# Substitutions in a minibinder against Thiothrix winogradskyi IntA

The target is the prophage integrase IntA from Thiothrix winogradskyi.

Target sequence: MSLTDVQVRNVKPKDKDYKLSDGKGLFLLVKMNDSKLWRFNYHFQKKEKSLSVGAYSEVSLKMARQKRDEARRLLDEGKDPSLEKRLKKQLNARGRSQLS

Starting binder: GEEEEGELSPLERAIAALDDVMEDLGREMRRRGLAARMREAAELMEDVLGDQGEEPFLRLMREIATPREYRRFLRAFRRYKRVKAQ

Structure prediction before any mutation:
Amino acid sequence: MSLTDVQVRNVKPKDKDYKLSDGKGLFLLVKMNDSKLWRFNYHFQKKEKSLSVGAYSEVSLKMARQKRDEARRLLDEGKDPSLEKRLKKQLNARGRSQLS
Amino acid sequence: GEEEEGELSPLERAIAALDDVMEDLGREMRRRGLAARMREAAELMEDVLGDQGEEPFLRLMREIATPREYRRFLRAFRRYKRVKAQ
């Protein structure tokens, strides 16, 4: 079953880190220190990989789902979401340098 | 429901443990005026988790951490590498 906004908002830390799964590789990591982090786990070329999606509450459940779905579209195209994120970062840094 | 809640896999646990160390170091680095370096370290960690290379990450951590902090970091990092290789 997928998550609801109420579940995410009201989740409490435990004596161990644990996760709440939304499906299709997206989950909320609930840390003992009450940090709540969206992560997306996937496979690329038979290797298991992990991608940070962002922290709750800055990144809402809806936003996390959108980012997961974007990553899955890249996977459908044969692209690695982690590499694409790194490349996008490099282009932004290059653009920022040119503006100064 | 309860089927959404779950225990972390070995890889997820190793990543979470490494992240815990990075959070602790981040608080300390902020007190030392090294917040920008720690933000850079977090970005380099993402490259590691995406199999995009680890050398810049390890170099930065060795540069900014004390020897004791670096040993703690390396324990978590090596756990991640060991689990990832399985």
């Amino acid at each position: 079953m997928s998550l609801t906004d109420v579940q995410v908002r009201n989740v409490k830390p435990k004596d161990k880190d644990y996760k709440l799964s939304d499906g299709k590789g997206l989950f909320l990591l609930v840390k003992m220190n009450d940090s709540k982090l969206w992560r997306f786990n996937y496979h690329f070329q038979k290797k298991e990989k992990s991608l940070s999606v962002g922290a709750y509450s800055e990144v809402s459940l809806k936003m996390a789902r959108q980012k997961r779905d974007e990553a899955r579209r890249l996977l459908d195209e044969g692209k690695d979401p982690s590499l694409e994120k790194r490349l996008k970062k490099q282009l932004n840094a290059r653009g920022r340098s040119q503006l100064s | 429901g309860e089927e959404e809640e779950g225990e972390l896999s070995p890889l997820e646990r190793a990543i979470a443990a490494l992240d815990d160390v990075m959070e602790d170091l981040g608080r300390e680095m902020r007190r030392r005026g090294l917040a920008a370096r720690m933000r850079e370290a977090a970005e380099l960690m993402e490259d590691v988790l995406g199999d995009q290379g680890e050398e810049p990450f390890l170099r930065l951590m060795r540069e900014i951490a004390t020897p004791r902090e670096y040993r703690r970091f390396l324990r978590a990092f090596r756990r991640y590498k060991r689990v990832k290789a399985q």

Nothing here is tested at the bench: all structures and effects on binding are computed predictions.

## Round 1: E4W + E23V + D47N + G50K

Introduced into the starting binder, our first reference, E4W + E23V + D47N + G50K is predicted to impair binding severely. Originally, loop residue E4 lies against target M1 and L3, while helical E23 and D47 form salt bridges with target K31 and R86. G50 hydrogen-bonds through its backbone to target K49. Removing acids from a basic surface could be costly, but the variant cannot be placed reliably and no substitution can be singled out.

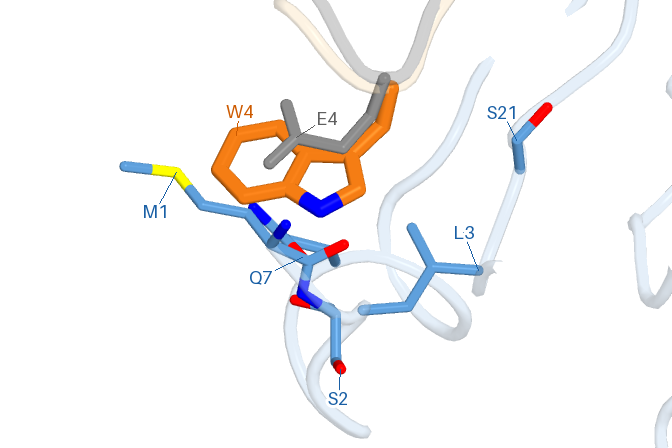
E4W near target M1, L3 and S21, with the old side chain gray, the new one orange and target residues blue. These views use one predicted model apiece and draw its polar contacts as dashes; only those that persist from model to model count as bonds in the text.

## Round 2: E5L + E12R + Q52L + K84L

Set against the reference, E5L + E12R + Q52L + K84L shows far inferior predicted binding. The substitutions remove the salt bridges from binder E5 and E12 to target K14 and K19. They also alter Q52, beside target L83 and R86, and K84, which hydrogen-bonds to the backbone of target E48. Arginine facing K19 may be repelled, though no dependable complex emerges to check this.

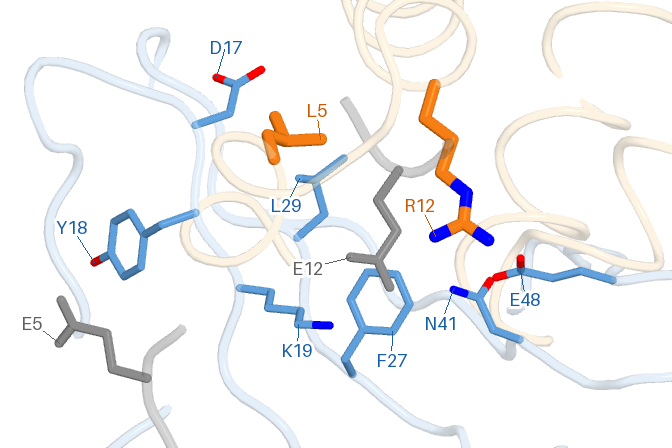
E5L and E12R laid onto the earlier pose, near target Y18, K19, F27 and N41.

## Round 3: A16S + E46A + D51G + K84F

Predicted affinity after A16S + E46A + D51G + K84F is sharply reduced. In the reference, A16 touches target L29, E46 hydrogen-bonds to target S52, D51 rests against target K49, and K84 reaches target E48. Alanine and phenylalanine cannot make the side-chain hydrogen bonds they replace, but the docking is too uncertain to assign blame.

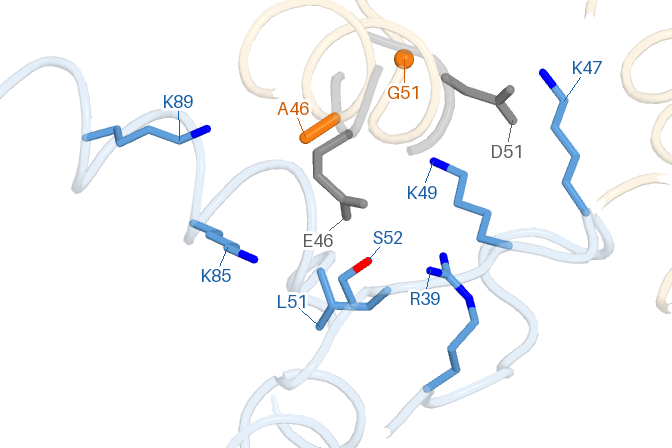
E46A and D51G laid onto the earlier pose, near target R39, K49 and S52.

## Round 4: Q52Y

The Q52Y variant is predicted to be a stronger binder than the reference. Glutamine at this loop position contacts target L83 and R86. Tyrosine keeps those partners, extends to S82 and D80, and hydrogen-bonds to D80. Binder E46 also gains a salt bridge with target K85. The ring probably covers this helical patch more fully, and the variant becomes the reference.

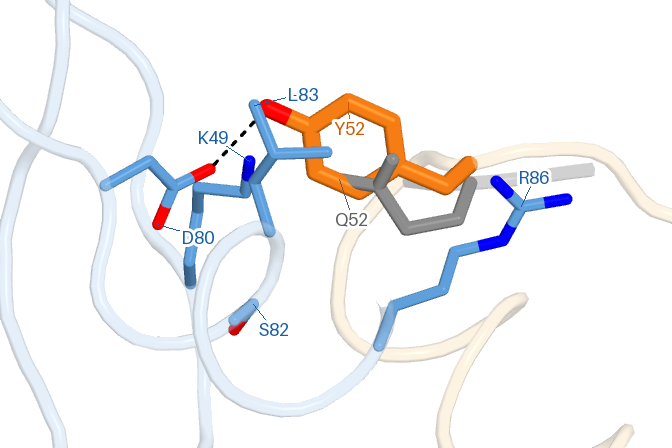
Q52Y beside target D80, S82, L83 and R86.

## Round 5: E4P + L11V + L49Y + Y52L

E4P + L11V + L49Y + Y52L is a predicted gain for binding. Leucine in helix 2 only grazes target R39, K49 and S50, whereas Y49 settles against S50, in a strand, with a backbone-to-backbone hydrogen bond. L52 gives up target D80 but retains S82, L83 and R86, adding a backbone hydrogen bond to R86. P4 loses target M1 while keeping L3 and the backbone bond to S21. The shorter V11 largely withdraws from target E48.

Elsewhere, binder D51 gains a salt bridge with target K47, while the polar links from binder D19, E23 and E46 to target K31, N33 and S52, respectively, disappear. A better fit around S50 may outweigh those losses, but no substitution is tested alone. All four carry into the new reference.

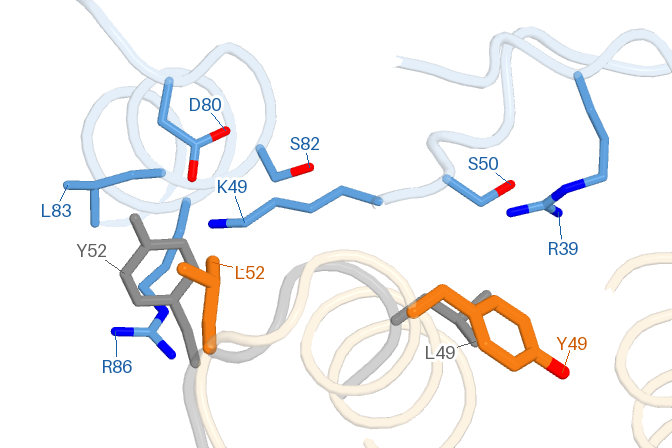
Y52L and L49Y near target S50, S82, L83 and R86.

## Round 6: E46R

When introduced into this binder, E46R is predicted to impair binding. In the current reference, E46 on helix 2 forms a salt bridge with target R39. Arginine loses it, lies against target S52 and brings positive charge close to K85 and K89. Binder D47 gains contact with target R86, but this basic neighborhood seems to prefer an acid at 46.

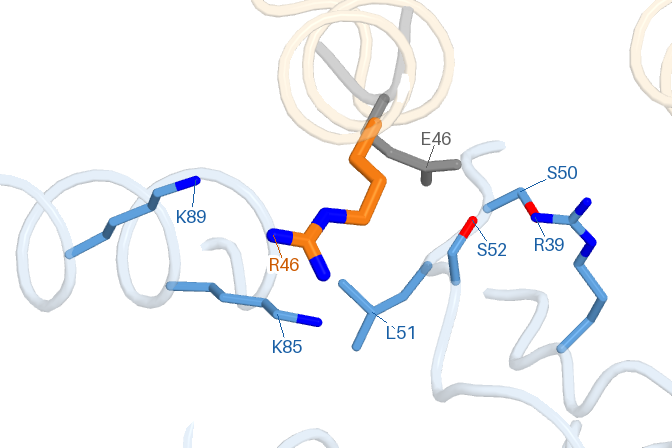
E46R among target R39, S52, K85 and K89.

## Round 7: E5S + E46Q + D47V + Y49E

Compared with the reference, E5S + E46Q + D47V + Y49E has much poorer modelled binding. Binder E5, E46 and D47 lose the charges that pair with target K14, R39 and R86, and the ring against target S50 goes too. Lost charge pairing is a plausible cause, but there is no trustworthy binding geometry to separate the effects.

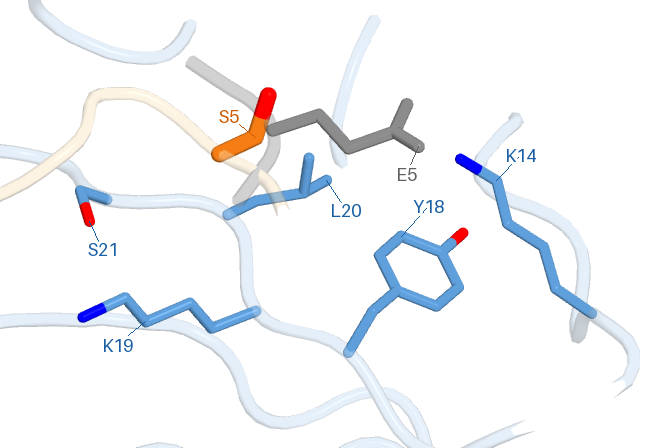
E5S near target K14, Y18 and L20.

## Round 8: D51W

Expected affinity after D51W is greatly reduced. Aspartate in this loop pairs with target K47 and leans on K49, while the tryptophan variant finds no convincing placement. The bulky indole may not fit, or the loop may not accommodate it in the shape needed for binding.

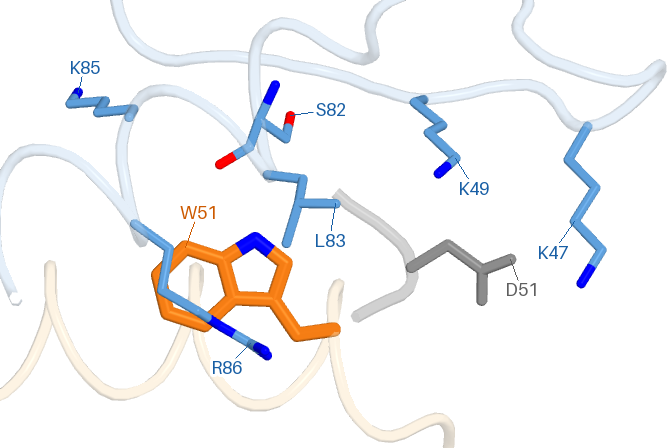
D51W laid onto the earlier pose, near target K47 and K49.

## Round 9: I15Y

The I15Y variant is a weaker predicted binder than the reference. Isoleucine on helix 1 just brushes target R39 and S50. Tyrosine makes fuller contact with R39, and binder E23 regains its hydrogen bond to target N33. These added contacts do not explain the decline.

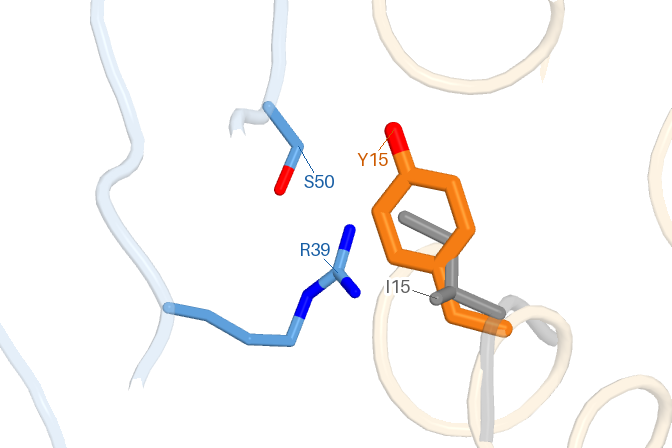
I15Y beside target R39 and S50.

## Round 10: I15V

I15V is a predicted loss for binding. Valine, one carbon smaller, keeps only a faint touch on target R39 and loses S50. With both larger and smaller replacements faring worse, isoleucine may simply fit this space best, so it stays.

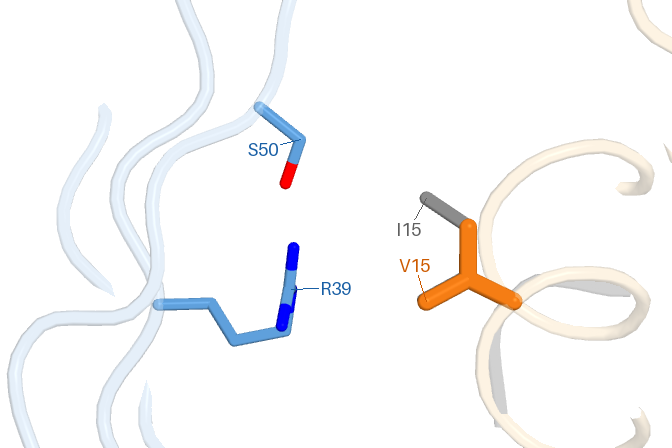
I15V beside target R39 and S50.

## Round 11: E46F

Placed in this binder, E46F is predicted to impair binding substantially. Phenylalanine rests on target S52 but cannot form the salt bridge to R39, and the return of binder E23's bond to target N33 does not compensate. Since a neutral ring also does poorly, the likely problem it shares with E46R is losing the carboxylate.

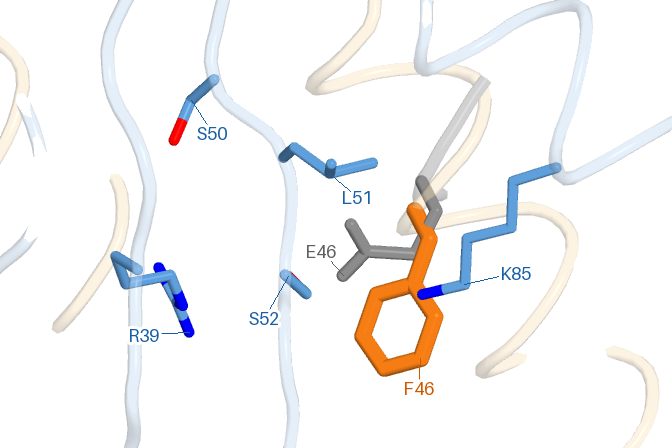
E46F near target R39, S52 and K85.

## Round 12: L52K

Against the reference, the predicted binding of L52K is markedly inferior. Lysine still touches target S82 and L83 but loses both the contact and the backbone hydrogen bond with R86, although binder E23 again reaches target N33. Glutamine, tyrosine and leucine all contact R86, so lysine's positive charge probably keeps it away.

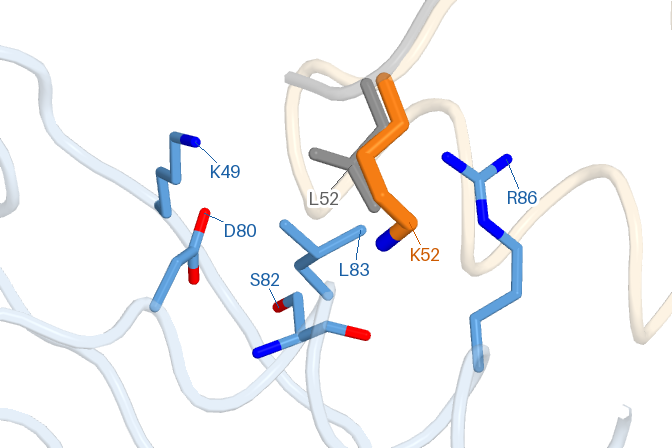
L52K near target S82, L83 and R86.

## Round 13: D51G

Predicted affinity after D51G alone is improved. Glycine gives up the salt bridge with target K47 and scarcely reaches K49, so the contacts do not explain the gain. Together with D51W, it suggests that this loop benefits from room or backbone freedom. It also shows why the round 3 result could not condemn each substitution individually. This variant becomes the reference.

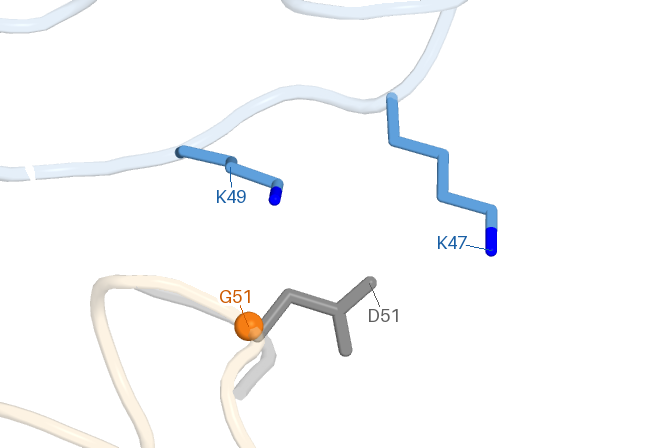
D51G beside target K47 and K49.

## Round 14: D20S

The D20S variant is expected to be a far weaker binder than the reference. On helix 1, D20 forms a salt bridge with target K31 despite lying near the like-charged target D17. Serine makes no lasting contact, and the binder moves to a different position. The bridge probably helps hold the helix in place.

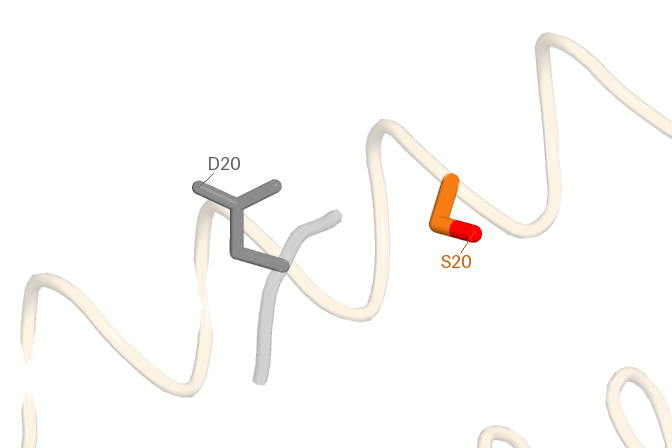
D20S, with the old binder laid onto the new pose and no target residue close enough to draw.

## Round 15: E5L + E46Y + D47N + Y49L

E5L + E46Y + D47N + Y49L is a large predicted loss for binding. As in round 7, the acids facing target K14, R39 and R86 disappear along with the tyrosine at target S50, and no credible complex results. The single substitutions at 46 make E46Y a suspect, but the others may contribute.

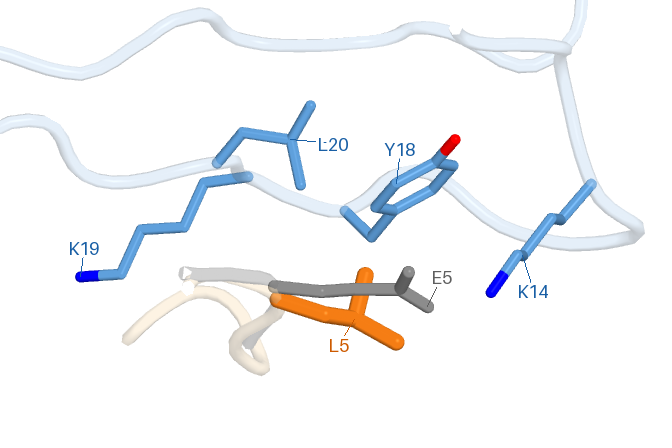
E5L near target K14, Y18 and L20.

## Round 16: E3P

Introduced into this binder, E3P has essentially no predicted effect on binding. Neither glutamate nor proline at this N-terminal loop position engages the target consistently, which probably explains the tolerance. The reference keeps E3.

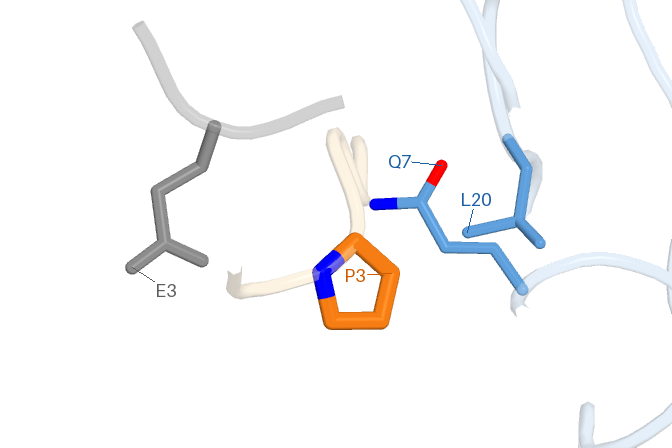
E3P, with the old binder laid onto the new pose, near target Q7 and L20.

## The final design and what the target favors

The best design is the round 13 variant, which differs from the start by E4P + L11V + L49Y + D51G + Q52L. Its interface is modelled with confidence, and its predicted binding is far better than the starting binder's.

Final binder: GEEPEGELSPVERAIAALDDVMEDLGREMRRRGLAARMREAAELMEDVYGGLGEEPFLRLMREIATPREYRRFLRAFRRYKRVKAQ

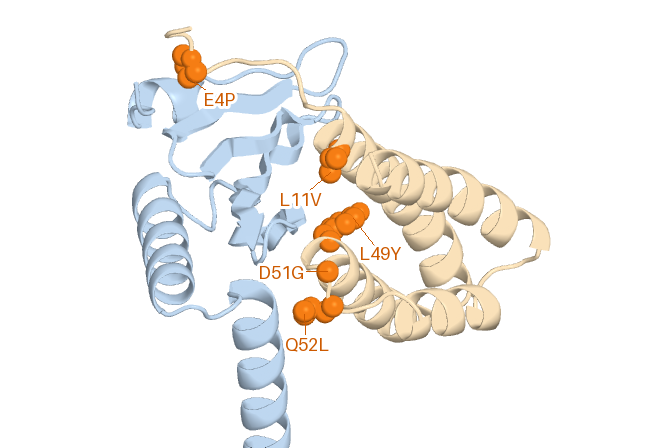
The final complex, with the target pale blue, the binder pale orange and side chains that differ from the start as orange spheres.

The predictions favor a binder that meets this target's basic residues with acids. The clearest evidence is for binder D20 opposite target K31 and E46 opposite R39. Binder E5, E12, E43 and D47 pair with target K14, K19, K89 and R86, respectively, though none is tested individually.

Around these charges, binder P4 and G6 make backbone hydrogen bonds to target S21 and K19, and L8 supplies a nonpolar side chain against Y18 and L29. Binder Y49 lies along target S50, with G50 bonded to K49 and K84 to E48. Position 52 favors a sizable uncharged residue, leucine or tyrosine, against target S82, L83 and R86. Of the residues tried, glycine does best at 51 and isoleucine at 15.

The predictions argue against positive charge at 46 or 52, a bulky ring at 51, and removing the acid at 20 or 46.